# Fitting an antibody Fv to a bacterial SET domain

A loop proline, touched by both antibody chains, was the landmark of this site on a SET domain-containing protein from Alphaproteobacteria. Nearby lay a helix rich in acidic side chains.

Target: MAPGWRLSPGVLDTRPMATSSGGTRVEVKTSPLHGRGLFASTDIPAGALLGVYPLLILSHEDTERLKPTRIYHYVFYVDEREEDGAVRAAVAFGEISMCNHSPAANADFYVDAAAETVTLTSRVALKAGDEILIDYEDFADEAI

Starting Fv: VH: QVQLQESGPGLVKPSQTLSLTCSFSGFSLSDSRVRVGWIRQPSGKGLEWLAYISWRDKTYYNPSLKSRLTISKDTSKNQVSLKITSVTAADTAVYFCARLDSGGEGYWGQGTLVTVSS VL: DIQMTQSTSSLSASVGDRVTITCRASQRVDGSLAWYQQKPGKAVKLLIYYADNLDSGVPSRFSGSGSGTDYTLTISSLQQEDFATYFCQQSLTEHFTFGQGTKLEIK

Predicted complex (target, then binder):
Amino acid sequence: MAPGWRLSPGVLDTRPMATSSGGTRVEVKTSPLHGRGLFASTDIPAGALLGVYPLLILSHEDTERLKPTRIYHYVFYVDEREEDGAVRAAVAFGEISMCNHSPAANADFYVDAAAETVTLTSRVALKAGDEILIDYEDFADEAI
Amino acid sequence: QVQLQESGPGLVKPSQTLSLTCSFSGFSLSDSRVRVGWIRQPSGKGLEWLAYISWRDKTYYNPSLKSRLTISKDTSKNQVSLKITSVTAADTAVYFCARLDSGGEGYWGQGTLVTVSS
Amino acid sequence: DIQMTQSTSSLSASVGDRVTITCRASQRVDGSLAWYQQKPGKAVKLLIYYADNLDSGVPSRFSGSGSGTDYTLTISSLQQEDFATYFCQQSLTEHFTFGQGTKLEIK
């Protein structure tokens, strides 16, 4: 089972324009961390777009209902309600959901609640076969 | 320029608590998405990571030492502190403060020697 | 926990030599590996991050390579100032672990 991340979305200054159609630069494979992980399938330069993924943003109530379930380990933080701190999480559709955590991450993600997407970009150049890692402690900035 | 400097007691008696402080400049934990923490090196031996604290107040501990470690920060003073309880001679080492950047510890302090002796 | 092994604890070479220092992880770390230089009386210096990226200000004679579990640090033409101990570190997990170090001695 891929190690779940919890409530740690990130935001970048700019959104990448588009994902590639056809061949992909990333693939899901067995990870030495836990279960599955996301890996570079080719050499990738720093700052490259790895993918843009649609999000299903859950209500505060539905987020709470998911907490005891296995799927909660794969969700992205969106925001929290000021009155009581209730969180909205989102499910990403695509391989980013299998992306594992490192505090020394080599990729960045950006949650755009208005666009209902999460974007994945390389932080450094990657070699084919490298595992792609995000920092689960990142969270959305208010601005682009 | 990013700088980190350790301060510590120099000498600690066995069974007591070792307290260390890292003062840093050139960045702020509140404005940087980085972690600051501690690595130690016993004389003539390798490096052992101890703990980090993040800009979100999340703490990370070496699992073999976790029960004895407490890391904390004072963001207004640009300081990170580490306590190690119930010290023994095995805790004698040079203690380094370091900042974890993308891919590794890009900035290190000079280190401070702590000796545990009766 | 991922253990990092540097099988050579000490290495002797002459100025101008090509030197290779190896590091093996007990599990795949797939590029999440850094190299550090420690000289007596000096602060520890990051040389290489993510297996083969040179940190700012590191001379180009240093290079990193490897994948999976096996990694190397190469100094293409050894200089007098390269006398130091070199450590690898995996950064894949939240329990960061270092190799025991390789001391490079200049003949």
């Amino acid at each position: 089972m891929a190690p779940g991340w919890r409530l740690s979305p990130g935001v970048l200054d700019t959104r990448p324009m588009a994902t590639s159609s056809g061949g992909t630069r990333v693939e899901v494979k067995t990870s030495p961390l836990h279960g599955r992980g996301l890996f570079a399938s080719t050499d990738i330069p720093a700052g490259a777009l790895l993918g843009v993924y649609p999000l299903l943003i859950l209500s505060h109530e539905d987020t709470e209902r998911l907490k005891p379930t296995r799927i909660y380990h794969y969700v992205f933080y969106v925001d929290e309600r000021e009155e009581d701190g209730a969180v909205r999480a989102a499910v990403a559709f695509g391989e980013i959901s299998m992306c594992n955590h490192s505090p020394a991450a080599n990729a960045d993600f950006y949650v755009d609640a208005a666009a209902e997407t999460v974007t994945l970009t390389s932080r450094v150049a990657l070699k084919a076969g490298d595992e792609i890692l995000i920092d689960y402690e990142d969270f959305a900035d208010e601005a682009i | 320029q990013v700088q980190l400097q350790e301060s510590g007691p120099g000498l600690v008696k066995p069974s007591q608590t070792l307290s260390l402080t890292c003062s840093f400049s050139g960045f702020s934990l509140s404005d940087s998405r980085v972690r600051v923490g501690w690595i130690r090196q016993p004389s003539g031996k390798g490096l052992e990571w101890l703990a980090y604290i993040s800009w979100r107040d999340k703490t990370y501990y070496n699992p073999s030492l976790k029960s004895r470690l407490t890391i904390s920060k004072d963001t207004s003073k640009n300081q990170v502190s580490l306590k190690i309880t119930s010290v023994t001679a095995a805790d004698t080492a040079v203690y380094f403060c370091a900042r974890l950047d993308s891919g590794g510890e890009g900035y290190w302090g000079q280190g401070t020697l702590v000796t545990v002796s009766s | 926990d991922i253990q990092m092994t540097q099988s050579t604890s000490s290495l002797s070479a002459s100025v101008g030599d090509r030197v290779t220092i190896t590091c093996r992880a007990s599990q795949r770390v797939d590029g999440s590996l850094a190299w550090y230089q420690q000289k007596p009386g000096k602060a520890v210096k990051l040389l290489i991050y993510y297996a083969d990226n040179l940190d700012s200000g590191v001379p180009s004679r240093f290079s990193g390579s490897g994948s999976g579990t096996d990694y190397t640090l190469t100094i293409s033409s050894l200089q007098q100032e390269d006398f130091a101990t070199y450590f690898c570190q995996q950064s894949l997990t939240e329990h960061f672990t270092f190799g025991q170090g390789t001391k490079l001695e200049i003949k």

All structures and binding effects here were computed rather than measured, so they may be mistaken. Numbering is sequential along each chain. Mutations and residues labelled heavy-chain or light-chain belong to the antibody; all others are the target's.

Initially, the heavy chain faced Asp135, Glu137, Asp138 and Asp141, the light chain covered the neighbouring loops, and the two met at Pro103.

## The acidic helix and the Pro103 loop

Heavy-chain Arg33Gly + heavy-chain Arg35Lys + light-chain Glu94Tyr ranked lower than the start. In CDR-H1, heavy-chain Arg33 had formed salt bridges with Asp138 and Asp141, and heavy-chain Arg35 with Asp135 and Glu137. Light-chain Glu94 had hydrogen-bonded to His101. Poorer charge pairing was a plausible cause, but the variant could not be placed reliably.

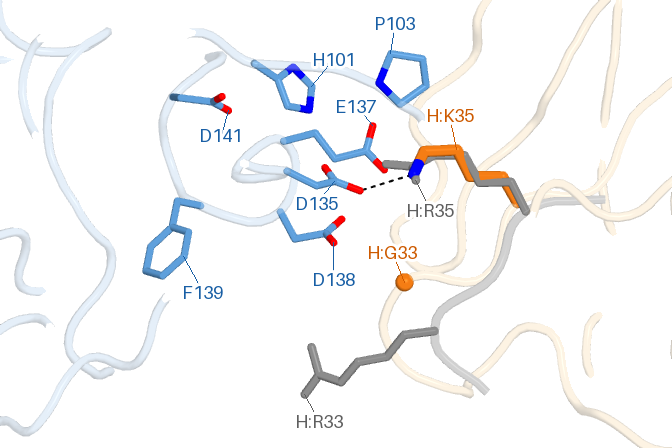
Heavy-chain Arg35Lys + Arg33Gly near Asp135, Glu137 and Asp138, with old side chains gray, new ones orange and target residues blue. Here and below, any dashes link polar atoms that lie close in one sampled model; some don't hold up in repeat predictions, and the text doesn't count them.

Heavy-chain Arg56Leu left predicted binding essentially unchanged and was not kept. This CDR-H2 arginine had hydrogen-bonded to the Glu137 backbone. Leucine gave up that bond but still lay against Glu137 and also reached Ala140, so nonpolar contact may have offset the loss.

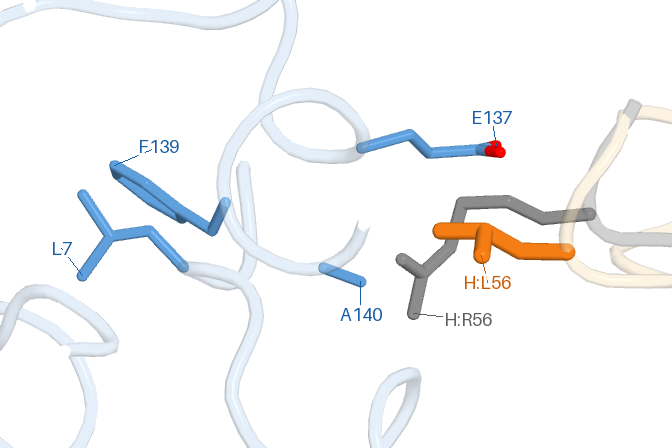
Heavy-chain Arg56Leu beside Glu137, Phe139 and Ala140.

With light-chain Glu94Tyr alone, the modelled interaction got stronger, and this variant became the current lead. Like glutamate, the CDR-L3 tyrosine hydrogen-bonded to His101 and rested against His101 and Pro103. It probably helped by offering a ring to the proline while removing negative charge near an acidic surface. The result also suggested that the first variant had suffered from its heavy-chain mutations.

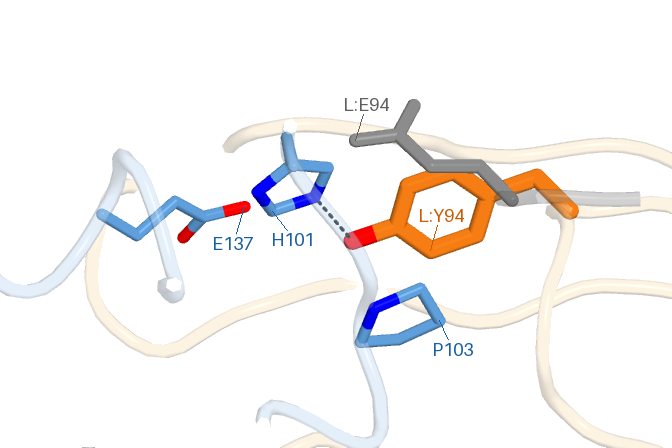
Light-chain Glu94Tyr with His101, Pro103 and Glu137.

Heavy-chain Tyr60Asp + light-chain Asp30Arg + light-chain Tyr50Trp sharply reduced predicted binding. In the current lead, these positions had hydrogen-bonded to Glu137, the Glu131 backbone and Asn106, respectively. No dependable model of the new complex emerged, and the damage could not be assigned to any one mutation.

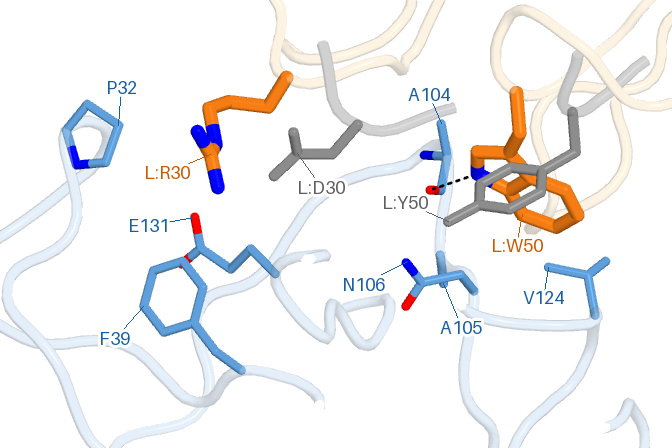
Light-chain Tyr50Trp + Asp30Arg near Asn106, Val124 and Glu131.

Light-chain Phe96Trp ranked far lower on its own. The CDR-L3 phenylalanine had sat against Pro103, and with tryptophan the antibody had no convincing placement. The space beside the proline was probably too tight for the larger ring.

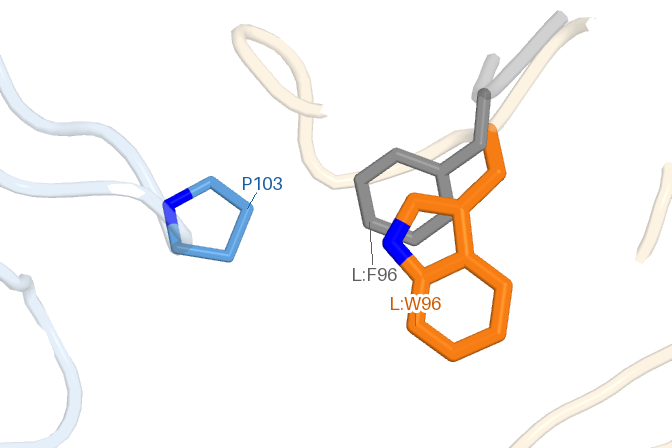
Light-chain Phe96Trp next to Pro103.

For heavy-chain Ser32Asp + heavy-chain Arg56Tyr + light-chain Leu92Ser, predicted binding was much weaker. Heavy-chain Ser32 had made no lasting contact, heavy-chain Arg56 had bonded to the backbone of Glu137 and Ala140, and light-chain Leu92 had nestled against Leu33 and Leu133. Lost hydrophobic contact or added negative charge could have mattered, but the new arrangement was too uncertain to tell.

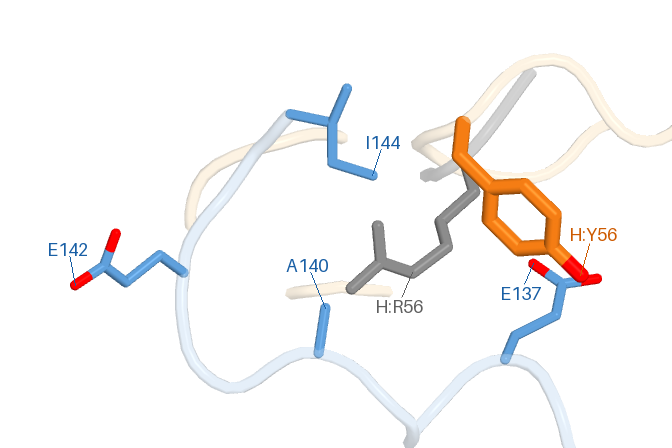
Heavy-chain Arg56Tyr, laid onto the earlier design's pose, near Glu137 and Ala140.

## The edges of the interface

Light-chain Arg28Lys reduced predicted binding despite keeping the charge. The CDR-L1 arginine had only grazed Gly129 and Asp130, and lysine made no persistent contact. Hydrogen bonds from heavy-chain Arg56 to Glu137 and light-chain Gly66 to Lys127 also disappeared, so the effect may have been indirect.

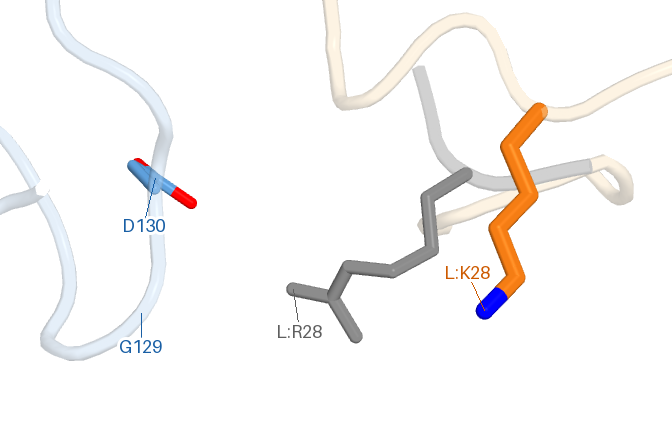
Light-chain Arg28Lys beside Gly129 and Asp130.

Heavy-chain Tyr60Glu improved predicted binding and joined light-chain Glu94Tyr in the current lead. Local contacts did not explain this: the CDR-H2 tyrosine's hydrogen bond to Glu137 vanished, and glutamate found no steady partner. Elsewhere, heavy-chain Ser102 and Gly103 gained hydrogen bonds to the backbone of Ala105 and Ala104, while light-chain Asp30 lost contact with the like-charged Asp130. The benefit may have come from this resettling.

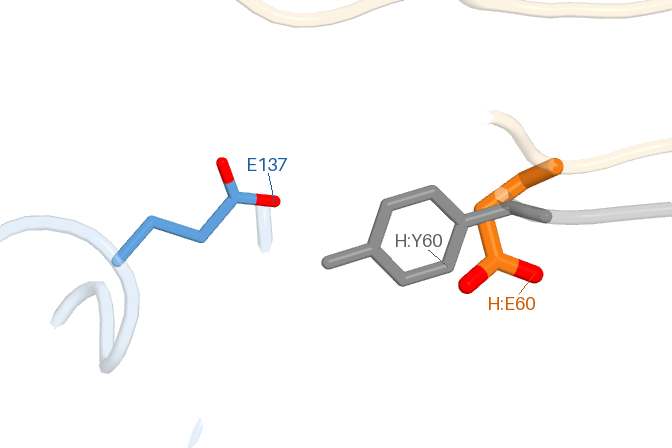
Heavy-chain Tyr60Glu with Glu137.

Heavy-chain Glu105Trp + light-chain Val29Ile + light-chain Asp30Ser ranked higher, and all three were carried forward. Of these positions, only light-chain 30 consistently touched the target. Its aspartate had sat close to the negative Glu131, whereas serine fitted against Asp130 and Glu131 and hydrogen-bonded to the latter's backbone.

Relief of repulsion was a reasonable explanation, although no variant isolated it. The antibody also shifted, with heavy-chain Tyr52 gaining a hydrogen bond to Glu137 as heavy-chain Arg35 lost its salt bridge to that residue.

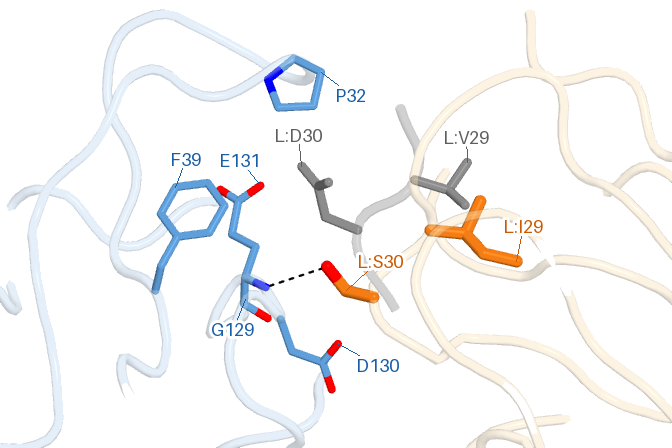
Light-chain Asp30Ser + Val29Ile near Phe39, Asp130 and Glu131.

## The Ala104 to Asn106 stretch and Glu137

The modelled interaction got much weaker with heavy-chain Arg56Ile + light-chain Tyr50Met + light-chain Thr93Trp.

Light-chain Tyr50, in CDR-L2, had covered Ala104, Ala105, Asn106 and Val124 and hydrogen-bonded to the Ala105 backbone. Methionine retained only the Ala104 and Val124 contacts. The isoleucine lost arginine's bond to the Glu137 backbone, and the tryptophan leaned on Leu33. Since leucine had earlier been tolerated at heavy-chain 56, losing the tyrosine was a plausible but unproven cause.

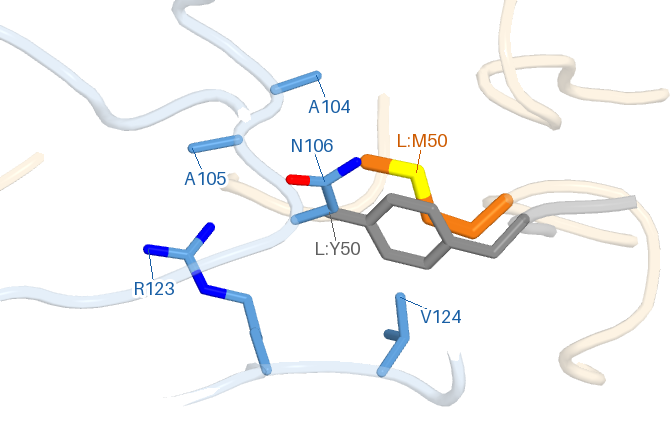
Light-chain Tyr50Met with Ala104, Ala105, Asn106 and Val124.

Heavy-chain Arg35Ile + light-chain Tyr50Ile + light-chain Tyr94His ranked far lower and yielded no trustworthy complex. It removed the arginine that had held Asp135 and the Pro103 backbone, along with tyrosines that had bonded to Ala105, His101 and Glu137. Isoleucine side chains cannot form hydrogen bonds, which may account for part of the drop.

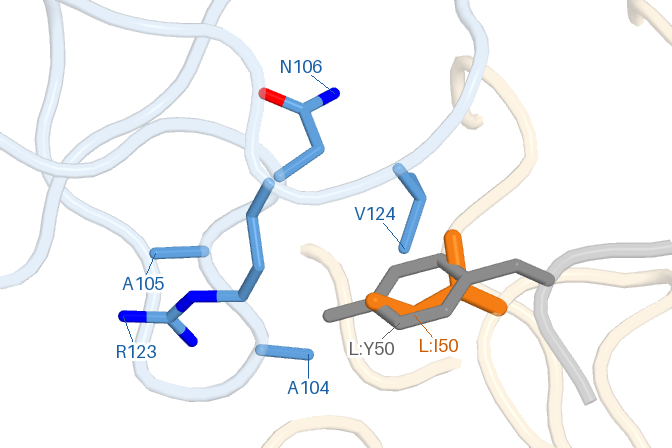
Light-chain Tyr50Ile beside Ala104, Ala105, Asn106 and Val124.

After heavy-chain Ser32Gln + Ser54Tyr + Lys58Asp, predicted binding was far weaker. The glutamine only brushed the helix. Tyrosine replaced serine's hydrogen bond to Glu137 with one to its backbone, and aspartate put a negative charge where lysine had lain against that glutamate. The antibody moved, and heavy-chain Tyr52 lost its own bond to Glu137. Crowding and repulsion were both likely contributors.

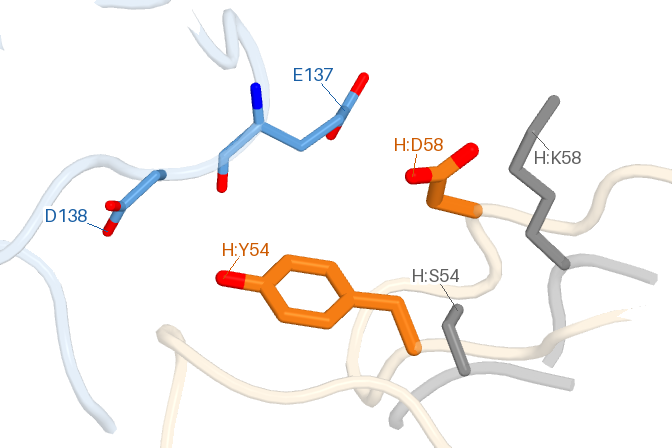
Heavy-chain Ser54Tyr + Lys58Asp near Glu137 and Asp138.

## Around Leu33, Asp130 and Glu131

Heavy-chain Arg35Leu + light-chain Arg28Asn + light-chain Leu92Trp greatly reduced predicted binding, leaving the complex unresolved. Light-chain Arg28 had merely skimmed Gly129. Likelier causes were the loss of heavy-chain Arg35's salt bridge to Asp135, or excess bulk where light-chain Leu92 had met Leu33.

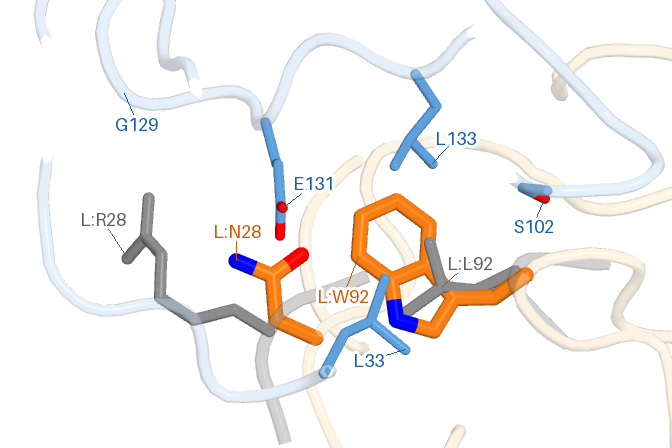
Light-chain Leu92Trp + Arg28Asn with Leu33, Ser102 and Gly129.

Light-chain Ser30Asn ranked lower than the current lead. Asparagine touched Asp130 and Glu131 and bonded to the Glu131 backbone just as serine had, so the contacts left the difference unexplained.

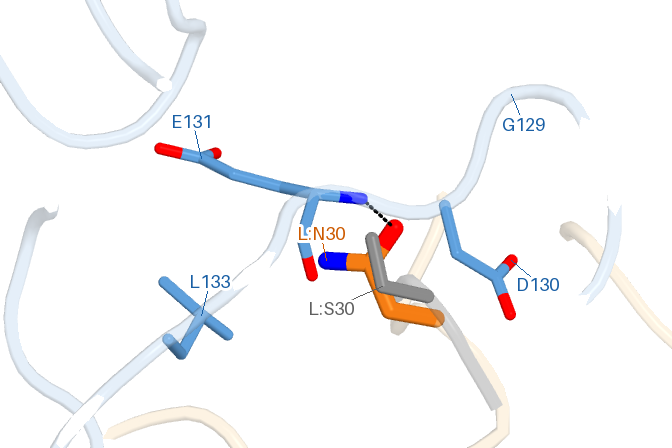
Light-chain Ser30Asn beside Asp130 and Glu131.

With heavy-chain Arg35Leu + heavy-chain Ser102Gln + light-chain Ser30Glu, the modelled interaction got far weaker and its geometry was uncertain. The variant removed the partner of Asp135, lengthened a CDR-H3 side chain that had hydrogen-bonded to Arg123, and restored an acid at the position facing Asp130 and Glu131. Any of these could have hurt.

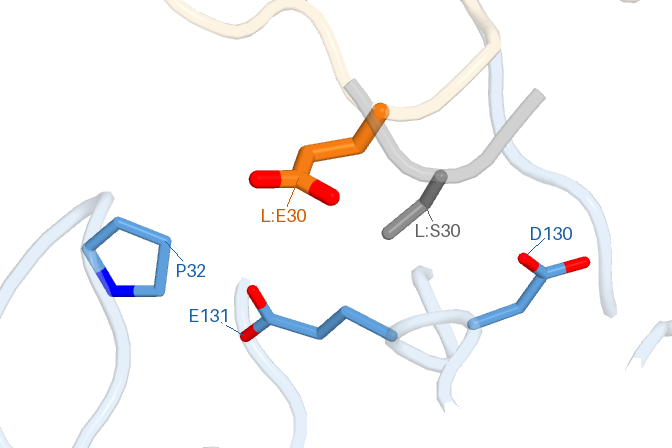
Light-chain Ser30Glu near Pro32, Asp130 and Glu131.

Light-chain Ser30Trp made predicted binding much weaker. Tryptophan spread onto Pro32, Phe39 and Gly129 as well as Asp130 and Glu131, but lost the hydrogen bond to the Glu131 backbone. Broader contact apparently could not replace the fit of a small polar residue.

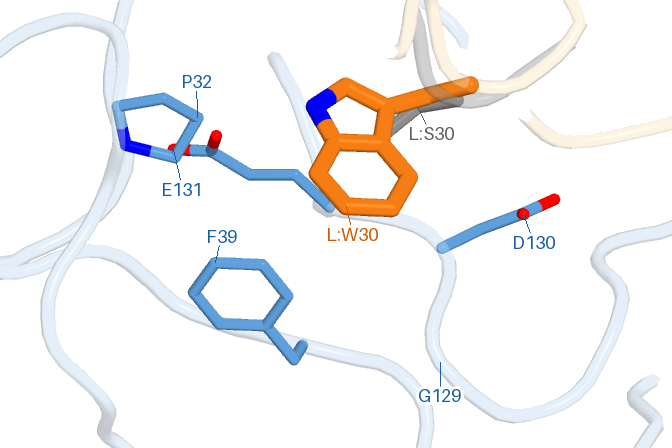
Light-chain Ser30Trp with Pro32, Phe39, Gly129, Asp130 and Glu131.

## The interface as a whole

The best design carried heavy-chain Tyr60Glu + Glu105Trp and light-chain Val29Ile + Asp30Ser + Glu94Tyr. It ranked far higher than the start, and its interface was predicted with confidence.

Final Fv: VH: QVQLQESGPGLVKPSQTLSLTCSFSGFSLSDSRVRVGWIRQPSGKGLEWLAYISWRDKTEYNPSLKSRLTISKDTSKNQVSLKITSVTAADTAVYFCARLDSGGWGYWGQGTLVTVSS VL: DIQMTQSTSSLSASVGDRVTITCRASQRISGSLAWYQQKPGKAVKLLIYYADNLDSGVPSRFSGSGSGTDYTLTISSLQQEDFATYFCQQSLTYHFTFGQGTKLEIK

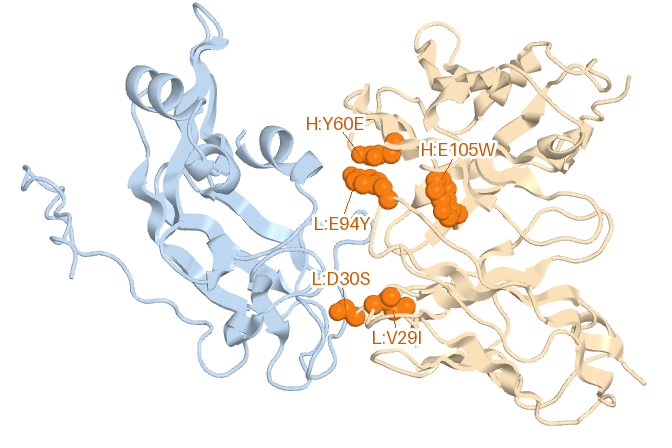
The final complex, with the target pale blue, the antibody pale orange and side chains that differ from the start as orange spheres.

Along the acidic stretch, the predictions favored positive charges and hydrogen-bond donors: heavy-chain Arg33 for Asp138, heavy-chain Arg35 for Asp135, and heavy-chain Tyr52, Ser54, Arg56 and Lys58 around Glu137. Of these, only heavy-chain Arg56 was changed alone, and it tolerated leucine.

On the Pro103 loop, they favored aromatic rings, namely light-chain Tyr94, Phe96 and Tyr50, with light-chain Leu92 against the nearby Leu33. At the edge, light-chain Asp52 paired with Lys127, and the small, neutral light-chain Ser30 suited Asp130 and Glu131.

The predictions argued against extra bulk at light-chain 30 or 96. Less directly, through combined mutations, they also argued against replacing heavy-chain Arg35 or light-chain Tyr50, and against placing acids right beside the target's own.